Target, synaptotagmin: MIKADPYVKIHLMQNGKRLKKKKTTIKKNTLNPYYNESFSFEVPFEQIQKVQVVVTVLDYDKIGKNDAIGKVFVGYNSTGAELRHWSDMLANPRRPIAQWHTLQVEEEVDAMLAVKK

Starting nanobody, numbered sequentially along its chain: DVQLQESGGGSVQAGGSLTLSCTASGLVFNLAFLGWYRQAPGKERELIATIFRGDVPVYKDSVQGRFIITRDNTGDNTKSTVTLQMNRLKPEDTAVYYCNTLSRLSGEETWGQGTRVTVSS

This is the structural model for those sequences.
């Protein structure tokens, strides 16, 4: 019950459409997973105001549907630390930028993204 | 629901400077960004500088270090002004410059009418 098999999905989104999807490996039986994985997305500069990078943490369930543990996005219509991360990344294209983000309830994030589950 | 008004275009010799201004009026607190595009003759319109709500500027590589975008924080929720200080201008900066924004509420883009900048060699 308190055990999870977490993994992360990352979507590049624009206008409610999923343009690209990436996912991590699944870490078994942990509530504190560590991933040392990187993914790249190519986005034309003219589109940076309109795209979103959506990060979903899921609990893998081999019998049923995978449940979202939480979700967050950066980019279009983000605020606070999420917008700061996006903006700082774009302003400093040759430097890696790390940011803590707090996962939010999937349904609330989906309402902001206009994405159906 | 905003209106955009640009000003400051004109002609200048290479190496010179110009300052463009864009005033957004209306429901300005709902804007996702304010930014500048330009369109040179025979070219596609290109984004050159934008400023997000957190006042972090972002520039296209071709203007980085020469152009400075700033937003005037007036405290009046009916107007917002964004300036583009253009320094060390080159003939290839010749274009019509457009101000642009996107409403967070409606998702509608709004464009200004454009202001022409001509840089002579």
């Amino acid at each position: 019950m308190i055990k999870a098999d977490p993994y992360v999905k990352i979507h590049l989104m624009q206008n409610g459409k999923r343009l690209k999807k990436k996912k991590t490996t699944i870490k078994k039986n942990t509530l504190n997973p560590y991933y040392n994985e990187s993914f790249s997305f190519e986005v034309p500069f003219e589109q940076i105001q309109k795209v979103q990078v959506v990060v979903t943490v899921l609990d893998y369930d081999k019998i049923g549907k995978n449940d979202a543990i939480g979700k967050v996005f950066v980019g279009y219509n983000s605020t606070g630390a999420e917008l700061r991360h996006w903006s700082d990344m774009l302003a400093n294209p040759r430097r890696p930028i790390a940011q803590w983000h707090t996962l939010q309830v999937e349904e609330e994030v989906d309402a902001m993204l206009a994405v159906k589950k | 629901d905003v209106q955009l008004q640009e000003s400051g275009g004109g002609s200048v010799q290479a190496g010179g400077s110009l300052t463009l201004s864009c005033t957004a009026s209306g429901l300005v607190f709902n804007l996702a960004f304010l930014g500048w595009y330009r369109q040179a003759p025979g070219k596609e319109r290109e984004l050159i500088a934008t400023i997000f709500r957190g006042d972090v500027p972002v520039y296209k590589d071709s203007v980085q270090g020469r152009f400075i975008i700033t937003r005037d924080n007036t405290g009046d929720n009916t107007k917002s002004t964004v300036t583009l200080q253009m320094n060390r201008l080159k003939p290839e900066d010749t274009a019509v410059y457009y101000c642009n924004t996107l409403s967070r509420l409606s998702g509608e883009e709004t464009w200004g009418q454009g202001t022409r900048v001509t840089v002579s060699s």

The structures and binding effects here are model predictions, and experiments might show otherwise.

Trial 1 mutates the binder at V58Y and S106T. Val58, in CDR2, rests against the target's helical residues Phe45 and Leu90, while Ser106, in CDR3, makes no lasting contact. Given these mutations, the model expects greatly diminished binding. It cannot place the variant reliably, perhaps because a tyrosine ring is too bulky for this spot as the binder currently sits.

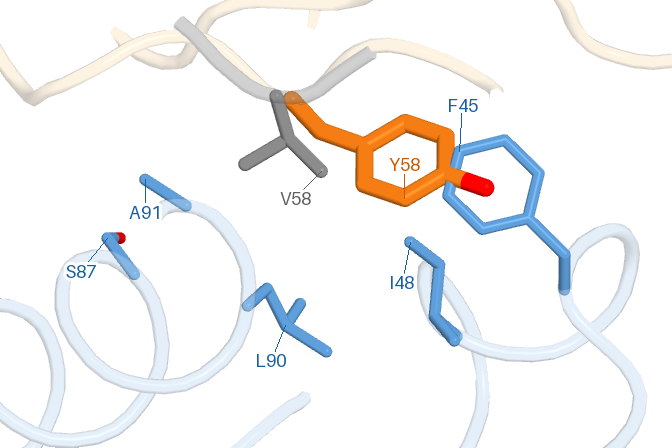
V58Y near target Phe45 and Leu90, with the old side chain gray, the new one orange and target residues blue. Dashes in these pictures mark polar contacts in a single prediction; the text goes by what most predictions agree on, which may be fewer bonds.

Trial 2 combines G54W and V58F in CDR2. Gly54 only grazes target Leu83 and Arg84, and Val58 meets target Phe45 and Leu90. When it comes to this pair, predicted binding gets much worse. No dependable pose emerges. A ring at 58 may again crowd the interface, although replacing a flexible glycine with tryptophan could also be responsible.

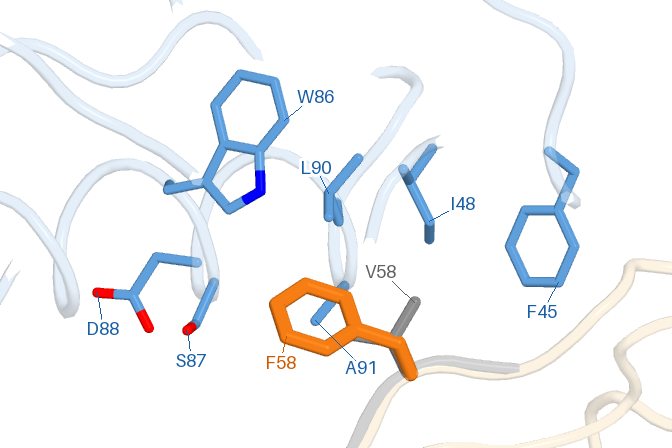
V58F beside target Phe45, Ile48 and Leu90.

Trial 3 makes A32V and F52L. Ala32, in CDR1, touches target Tyr76, and Phe52, in CDR2, lies on a hydrophobic patch of target Leu83, Trp86 and Leu90. With these mutations, the binder is predicted to bind less well. The new contacts are uncertain, but leucine probably covers the patch less fully than a flat ring.

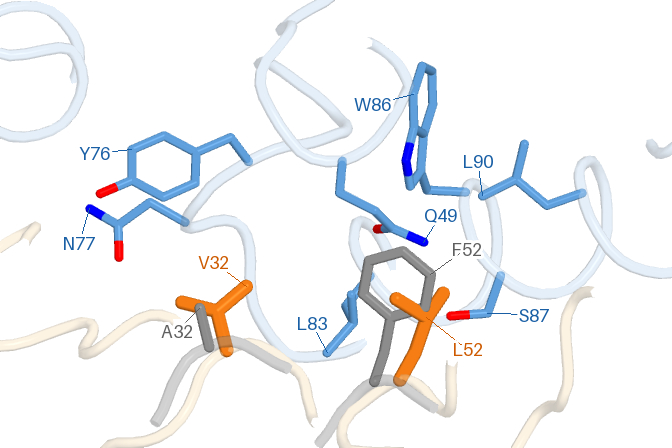
F52L and A32V with target Tyr76, Leu83, Trp86 and Leu90.

Trial 4 pairs F52L with A32D, changing the same contacts with the target's hydrophobic patch and Tyr76. Given this combination, the model expects diminished binding, and it finds no clear pose. Burying aspartate's charge would be costly, though the shared F52L could account for both this result and the previous one.

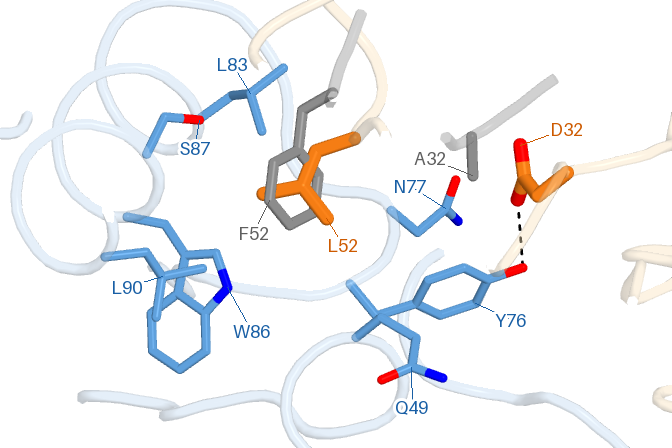
F52L and A32D with target Tyr76, Leu83, Trp86 and Leu90.

Trial 5 introduces F52Y at that patch and L102F in CDR3, where Leu102 leans on target Tyr76. Here, predicted binding gets much worse. The variant has no trustworthy placement. An added hydroxyl may be unwelcome among nonpolar side chains, or the larger residue at 102 may not fit.

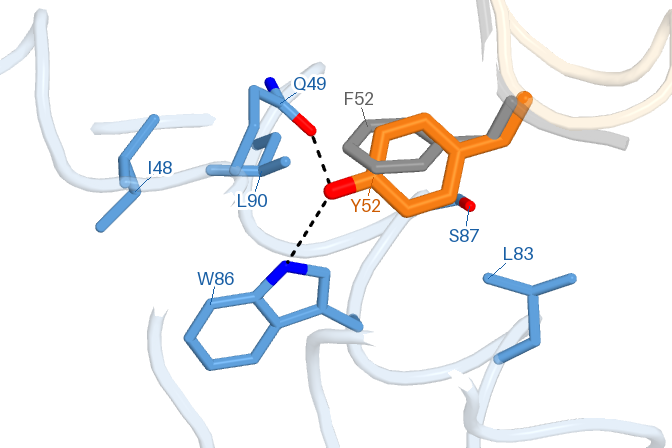
F52Y near target Leu83, Trp86 and Leu90.

Trial 6 brings together A32L, F33A and F52Q. The CDR1 residues Ala32 and Phe33 touch target Tyr76 and Gln49, respectively, and Phe52 covers the hydrophobic patch. If the binder takes all three, it is expected to bind far less well. Its contacts cannot be assigned, but losing two aromatic rings plausibly removes much of the buried surface.

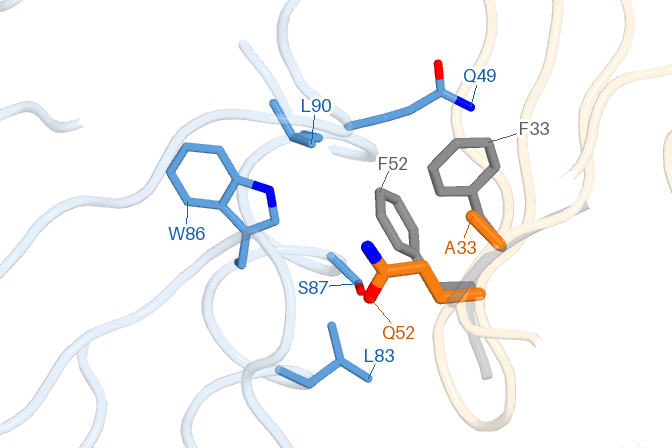
F52Q and F33A with target Gln49, Trp86 and Leu90.

Trial 7 tests Y59V alone. Tyr59, in CDR2, only brushes target Phe45. Given valine here, the model expects weaker binding. The pose becomes uncertain, and so faint a contact does not explain the loss. The tyrosine may instead support the binder's own structure around CDR2.

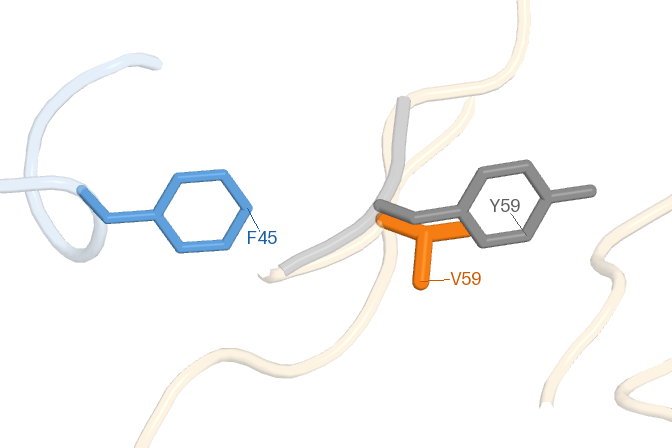
Y59V beside target Phe45.

Trial 8 makes V58A and L102D, replacing the valine against target Phe45 and Leu90 and the leucine against target Tyr76. For this pair, modelled binding gets worse. No settled pose results. Both mutations probably give up hydrophobic contact, one by shortening a side chain and the other by introducing a charge.

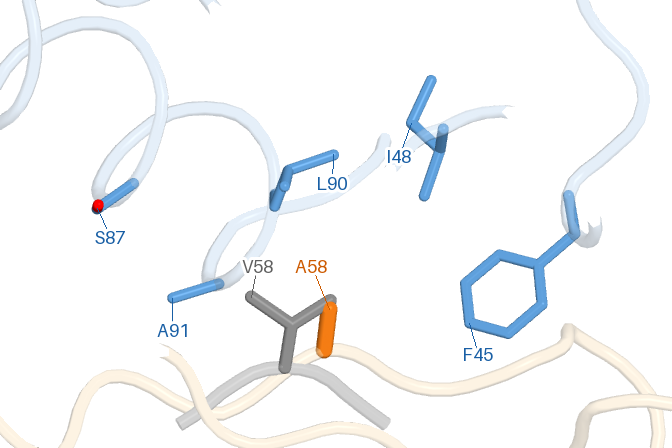
V58A near target Phe45 and Leu90.

Trial 9 combines F52H and E109R. Phe52 sits on the hydrophobic patch, and Glu109, in CDR3, forms a salt bridge with target Lys50. So changed, the binder is predicted to bind much less well. The model cannot position it with confidence. Arginine could repel the lysine, and polar histidine may suit the patch poorly, but their effects cannot be separated.

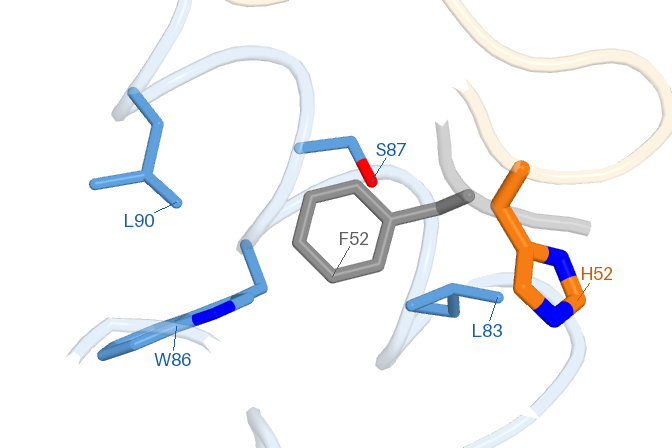
F52H with target Leu83, Trp86 and Leu90.

Trial 10 makes T50S and V56L in CDR2. Thr50 both touches and hydrogen-bonds to target Gln49, while Val56 lies against target Ser87. Given these mutations, the expected binding is diminished. The new geometry is unclear. Serine retains a hydroxyl but lacks the methyl that may orient it, and leucine may reach too far.

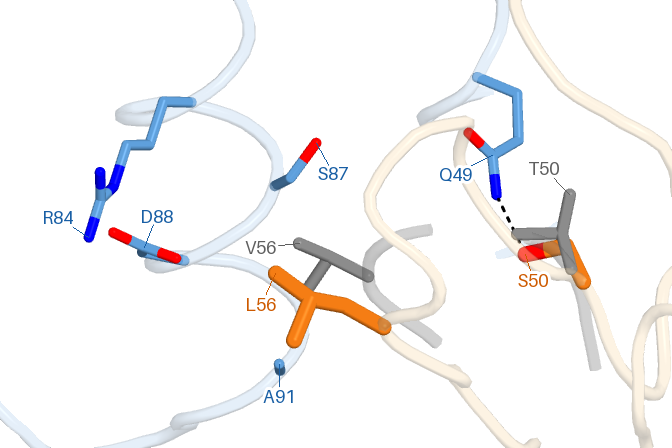
V56L and T50S with target Gln49 and Ser87.

Trial 11 introduces F33I, Y59H and L102I. Phe33 contacts target Gln49, Tyr59 skims target Phe45, and Leu102 meets target Tyr76. When it comes to this set, predicted binding gets worse. With no reliable pose, the cause is open: isoleucine branches close to the backbone and may fit poorly, or losing Tyr59 may matter, as in trial 7.

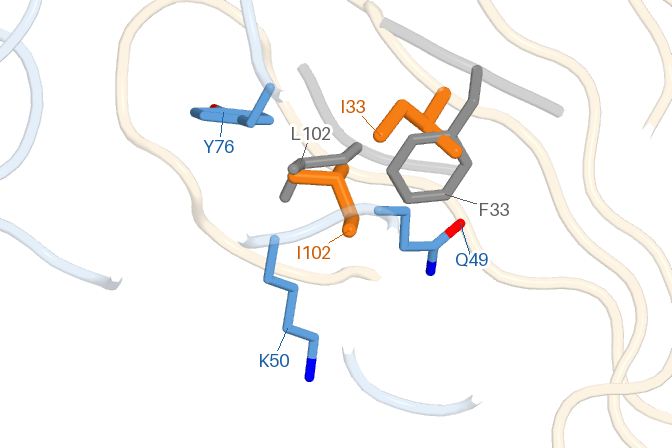
L102I and F33I with target Gln49, Lys50 and Tyr76.

Trial 12 makes V56P, L102T and R104K. Val56 and Leu102 touch target Ser87 and Tyr76, respectively, and Arg104, in CDR3, hydrogen-bonds to target Asn77. If given these mutations, the binder is expected to bind far more weakly. Its placement is unresolved. Proline could distort CDR2, threonine offers less nonpolar surface, and lysine may miss the hydrogen bond.

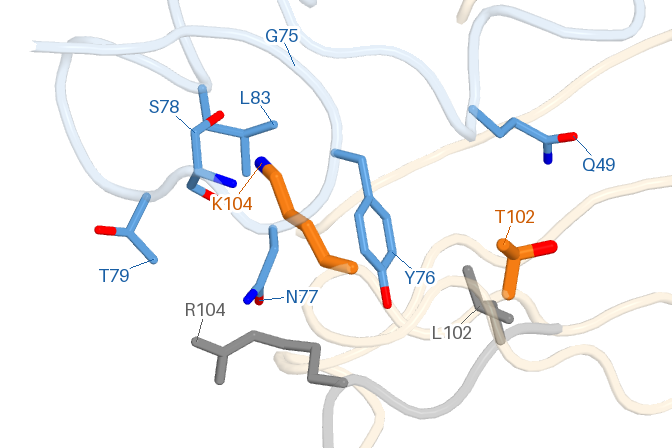
R104K and L102T near target Tyr76 and Asn77.

Trial 13 combines L31Y in CDR1 with R104L and G107Q in CDR3. Leu31 has no stable target contact, Arg104 bonds to target Asn77, and Gly107 scarcely reaches target Tyr76. Given these three, the model expects improved binding, and this becomes the best design so far.

The binder shifts on the target. Tyr31 now meets target Leu83 and Ser87, Leu104 spans target Tyr76 and Leu83, and Gln107 lies against target Tyr76 and Asn77. Elsewhere, Phe33 gains target Leu90, Val56 reaches target Pro93, and Arg53 forms a salt bridge with target Asp88. Phe52 leaves target Leu83, and framework Leu47 leaves target Glu46 and Gln49. Broader packing around the target's Tyr76 and Leu83 probably helps, though no single mutation can take the credit.

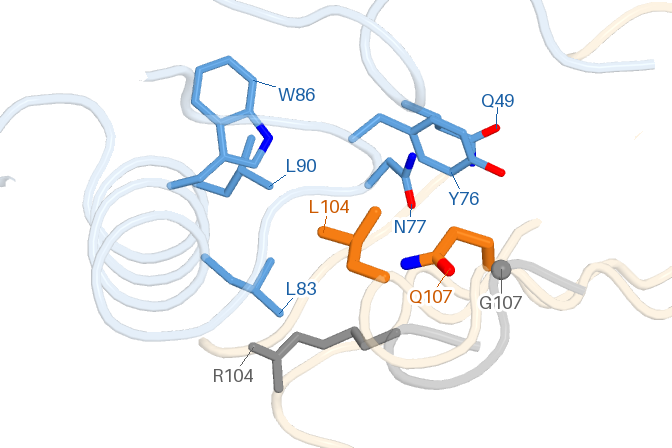
R104L and G107Q with target Tyr76, Asn77 and Leu83.

Trial 14 applies V58Y and S106T to this new design. Val58 now touches target Phe45, and Ser106 still has no steady partner. This time, predicted binding gets better, and both mutations are kept. Tyr58 retains the Phe45 contact and hydrogen-bonds to the backbone of target Leu90, while Thr106 makes no lasting contact. Binder Leu47 regains target Gln49, and binder Leu105 loses target Leu83. The same pair fares badly in trial 1, which suggests that the shifted pose gives tyrosine room and brings a partner within reach of its hydroxyl.

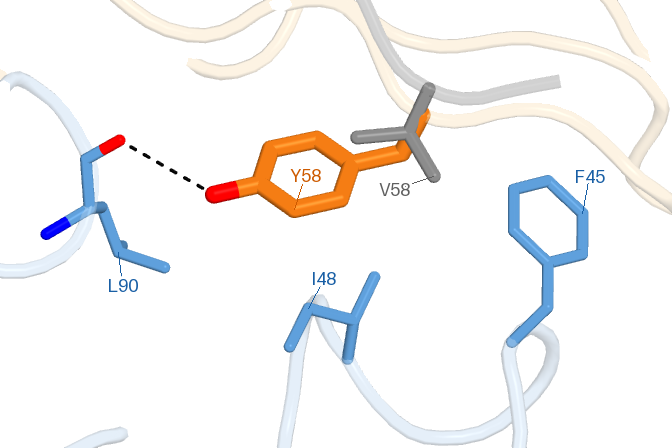
V58Y beside target Phe45, Ile48 and Leu90.

Trial 15 makes Y58I and L102Y. Tyr58 holds the contacts just described, and Leu102 nestles among target Gln49, Lys50 and Tyr76. With this pair, the binder is predicted to bind much less well than the best design so far. No convincing pose is found. Isoleucine cannot supply the side-chain hydrogen bond, and a ring at 102 may crowd its neighbours.

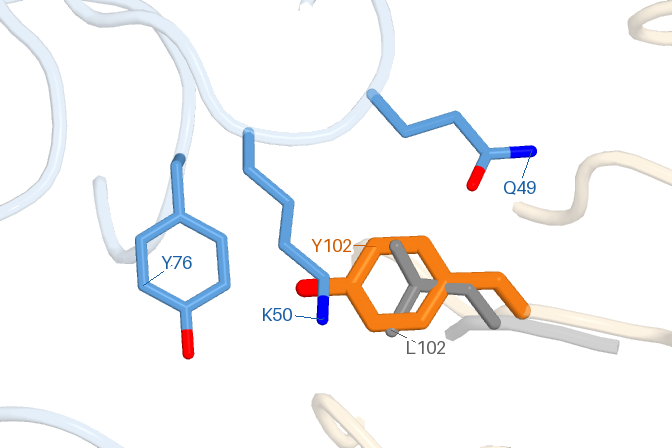
L102Y with target Gln49, Lys50 and Tyr76.

Trial 16 pairs L34M with V56T. Leu34, in CDR1, has no regular contact with the target, and Val56 rests on target Pro93. Given these mutations, the model expects stronger binding, and both carry forward. Thr56 keeps target Pro93, touches target Ala91 and hydrogen-bonds to its backbone, while binder Arg53 loses a hydrogen bond to target Ser87. Threonine plausibly helps by adding a hydroxyl within a valine-like shape. Met34 makes no steady target contact, but an effect from within the binder remains possible.

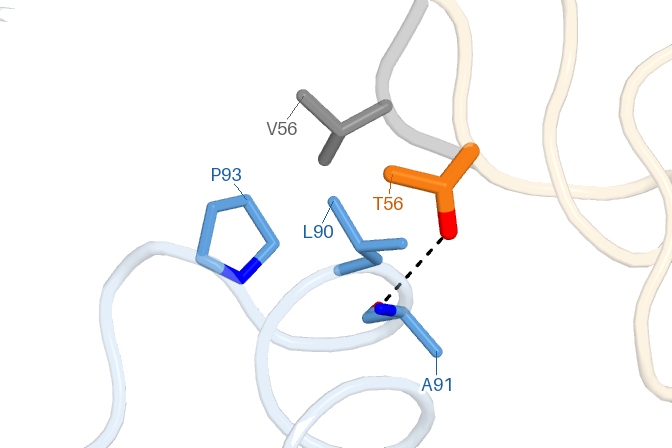
V56T near target Leu90, Ala91 and Pro93.

Trial 17 tests R53G alone in CDR2. Arg53 lies against target Ser87 and Ala91, hydrogen-bonds to that serine's backbone and forms a salt bridge with target Asp88. When it comes to R53G, predicted binding gets better, and the mutation is retained. Gly53 has no persistent target contact, and binder Thr50 loses its hydrogen bond to target Gln49, so the contacts do not explain the gain. Glycine may relax the loop, or spare the cost of immobilizing and desolvating a long charged side chain.

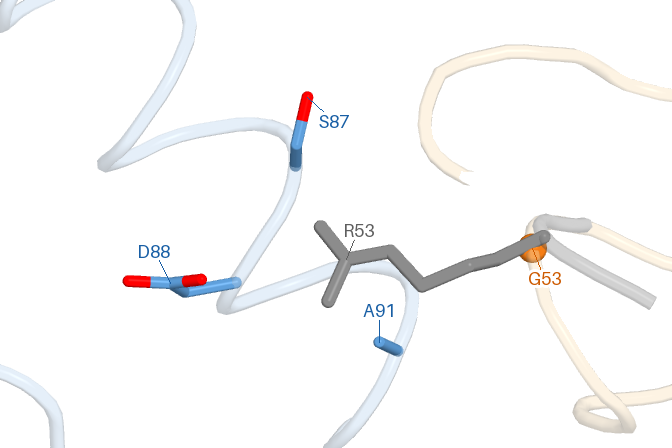
R53G with target Ser87, Asp88 and Ala91.

Trial 18 makes F52W, T56I and Y58F. Phe52 now contacts target Ser87, Leu90 and Ala91, while Thr56 and Tyr58 touch target Ala91 and Leu90, respectively, and bond to their backbones. If the binder takes these mutations, it is expected to bind far less well. Trp52 hardly reaches target Leu90, Ile56 keeps only target Pro93, and Phe58 rests on target Phe45. Removing both hydroxyls removes both hydrogen bonds, which probably compounds the poorer packing at 52.

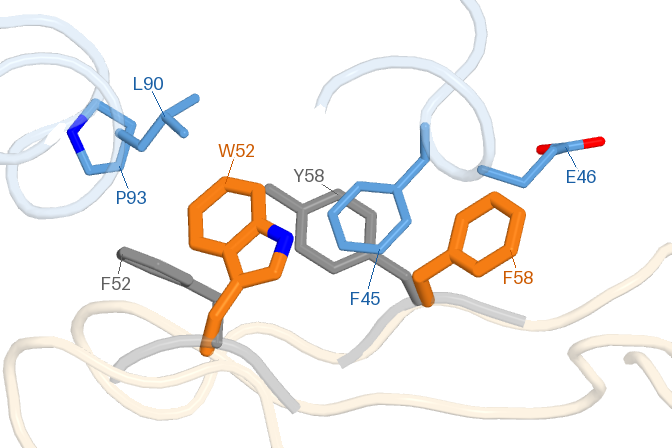
F52W and Y58F with target Phe45, Leu90 and Pro93.

The best design overall comes from trial 17 and is predicted to bind far better than the start. It carries L31Y, L34M, R53G, V56T, V58Y, R104L, S106T and G107Q.

Final sequence: DVQLQESGGGSVQAGGSLTLSCTASGLVFNYAFMGWYRQAPGKERELIATIFGGDTPYYKDSVQGRFIITRDNTGDNTKSTVTLQMNRLKPEDTAVYYCNTLSLLTQEETWGQGTRVTVSS

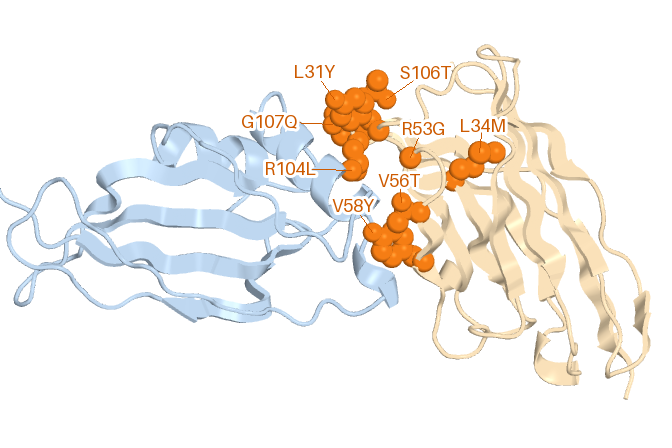
The final complex, with the target pale blue, the binder pale orange and side chains that differ from the start as orange spheres.

The predictions favor a binder that covers the target's helical face from Leu83 to Ala91 with aromatic side chains and offers hydroxyls to its backbone. Binder Tyr31, Phe33 and Phe52 supply the packing, while Thr56 and Tyr58 supply the hydrogen bonds. Around target Tyr76, they favor medium-sized hydrophobic residues, binder Leu102 and Leu104, with neutral, polar Gln107 alongside. Acidic Glu109 pairs with target Lys50. In the framework, Tyr37 hydrogen-bonds to target Gln49, and Leu47 and Lys60 lie against target Phe45.

In the binder, the predictions prefer glycine to arginine at 53, despite the lost salt bridge, and tyrosine to valine at 59. They discourage replacing Phe52 or Leu102, reversing the charge at 109, or removing the hydroxyls at 56 and 58, although each of these warnings rests on combined mutations. Tyrosine at 58 is favored only after the changes at 31, 104 and 107, so its value appears to depend on how the binder sits.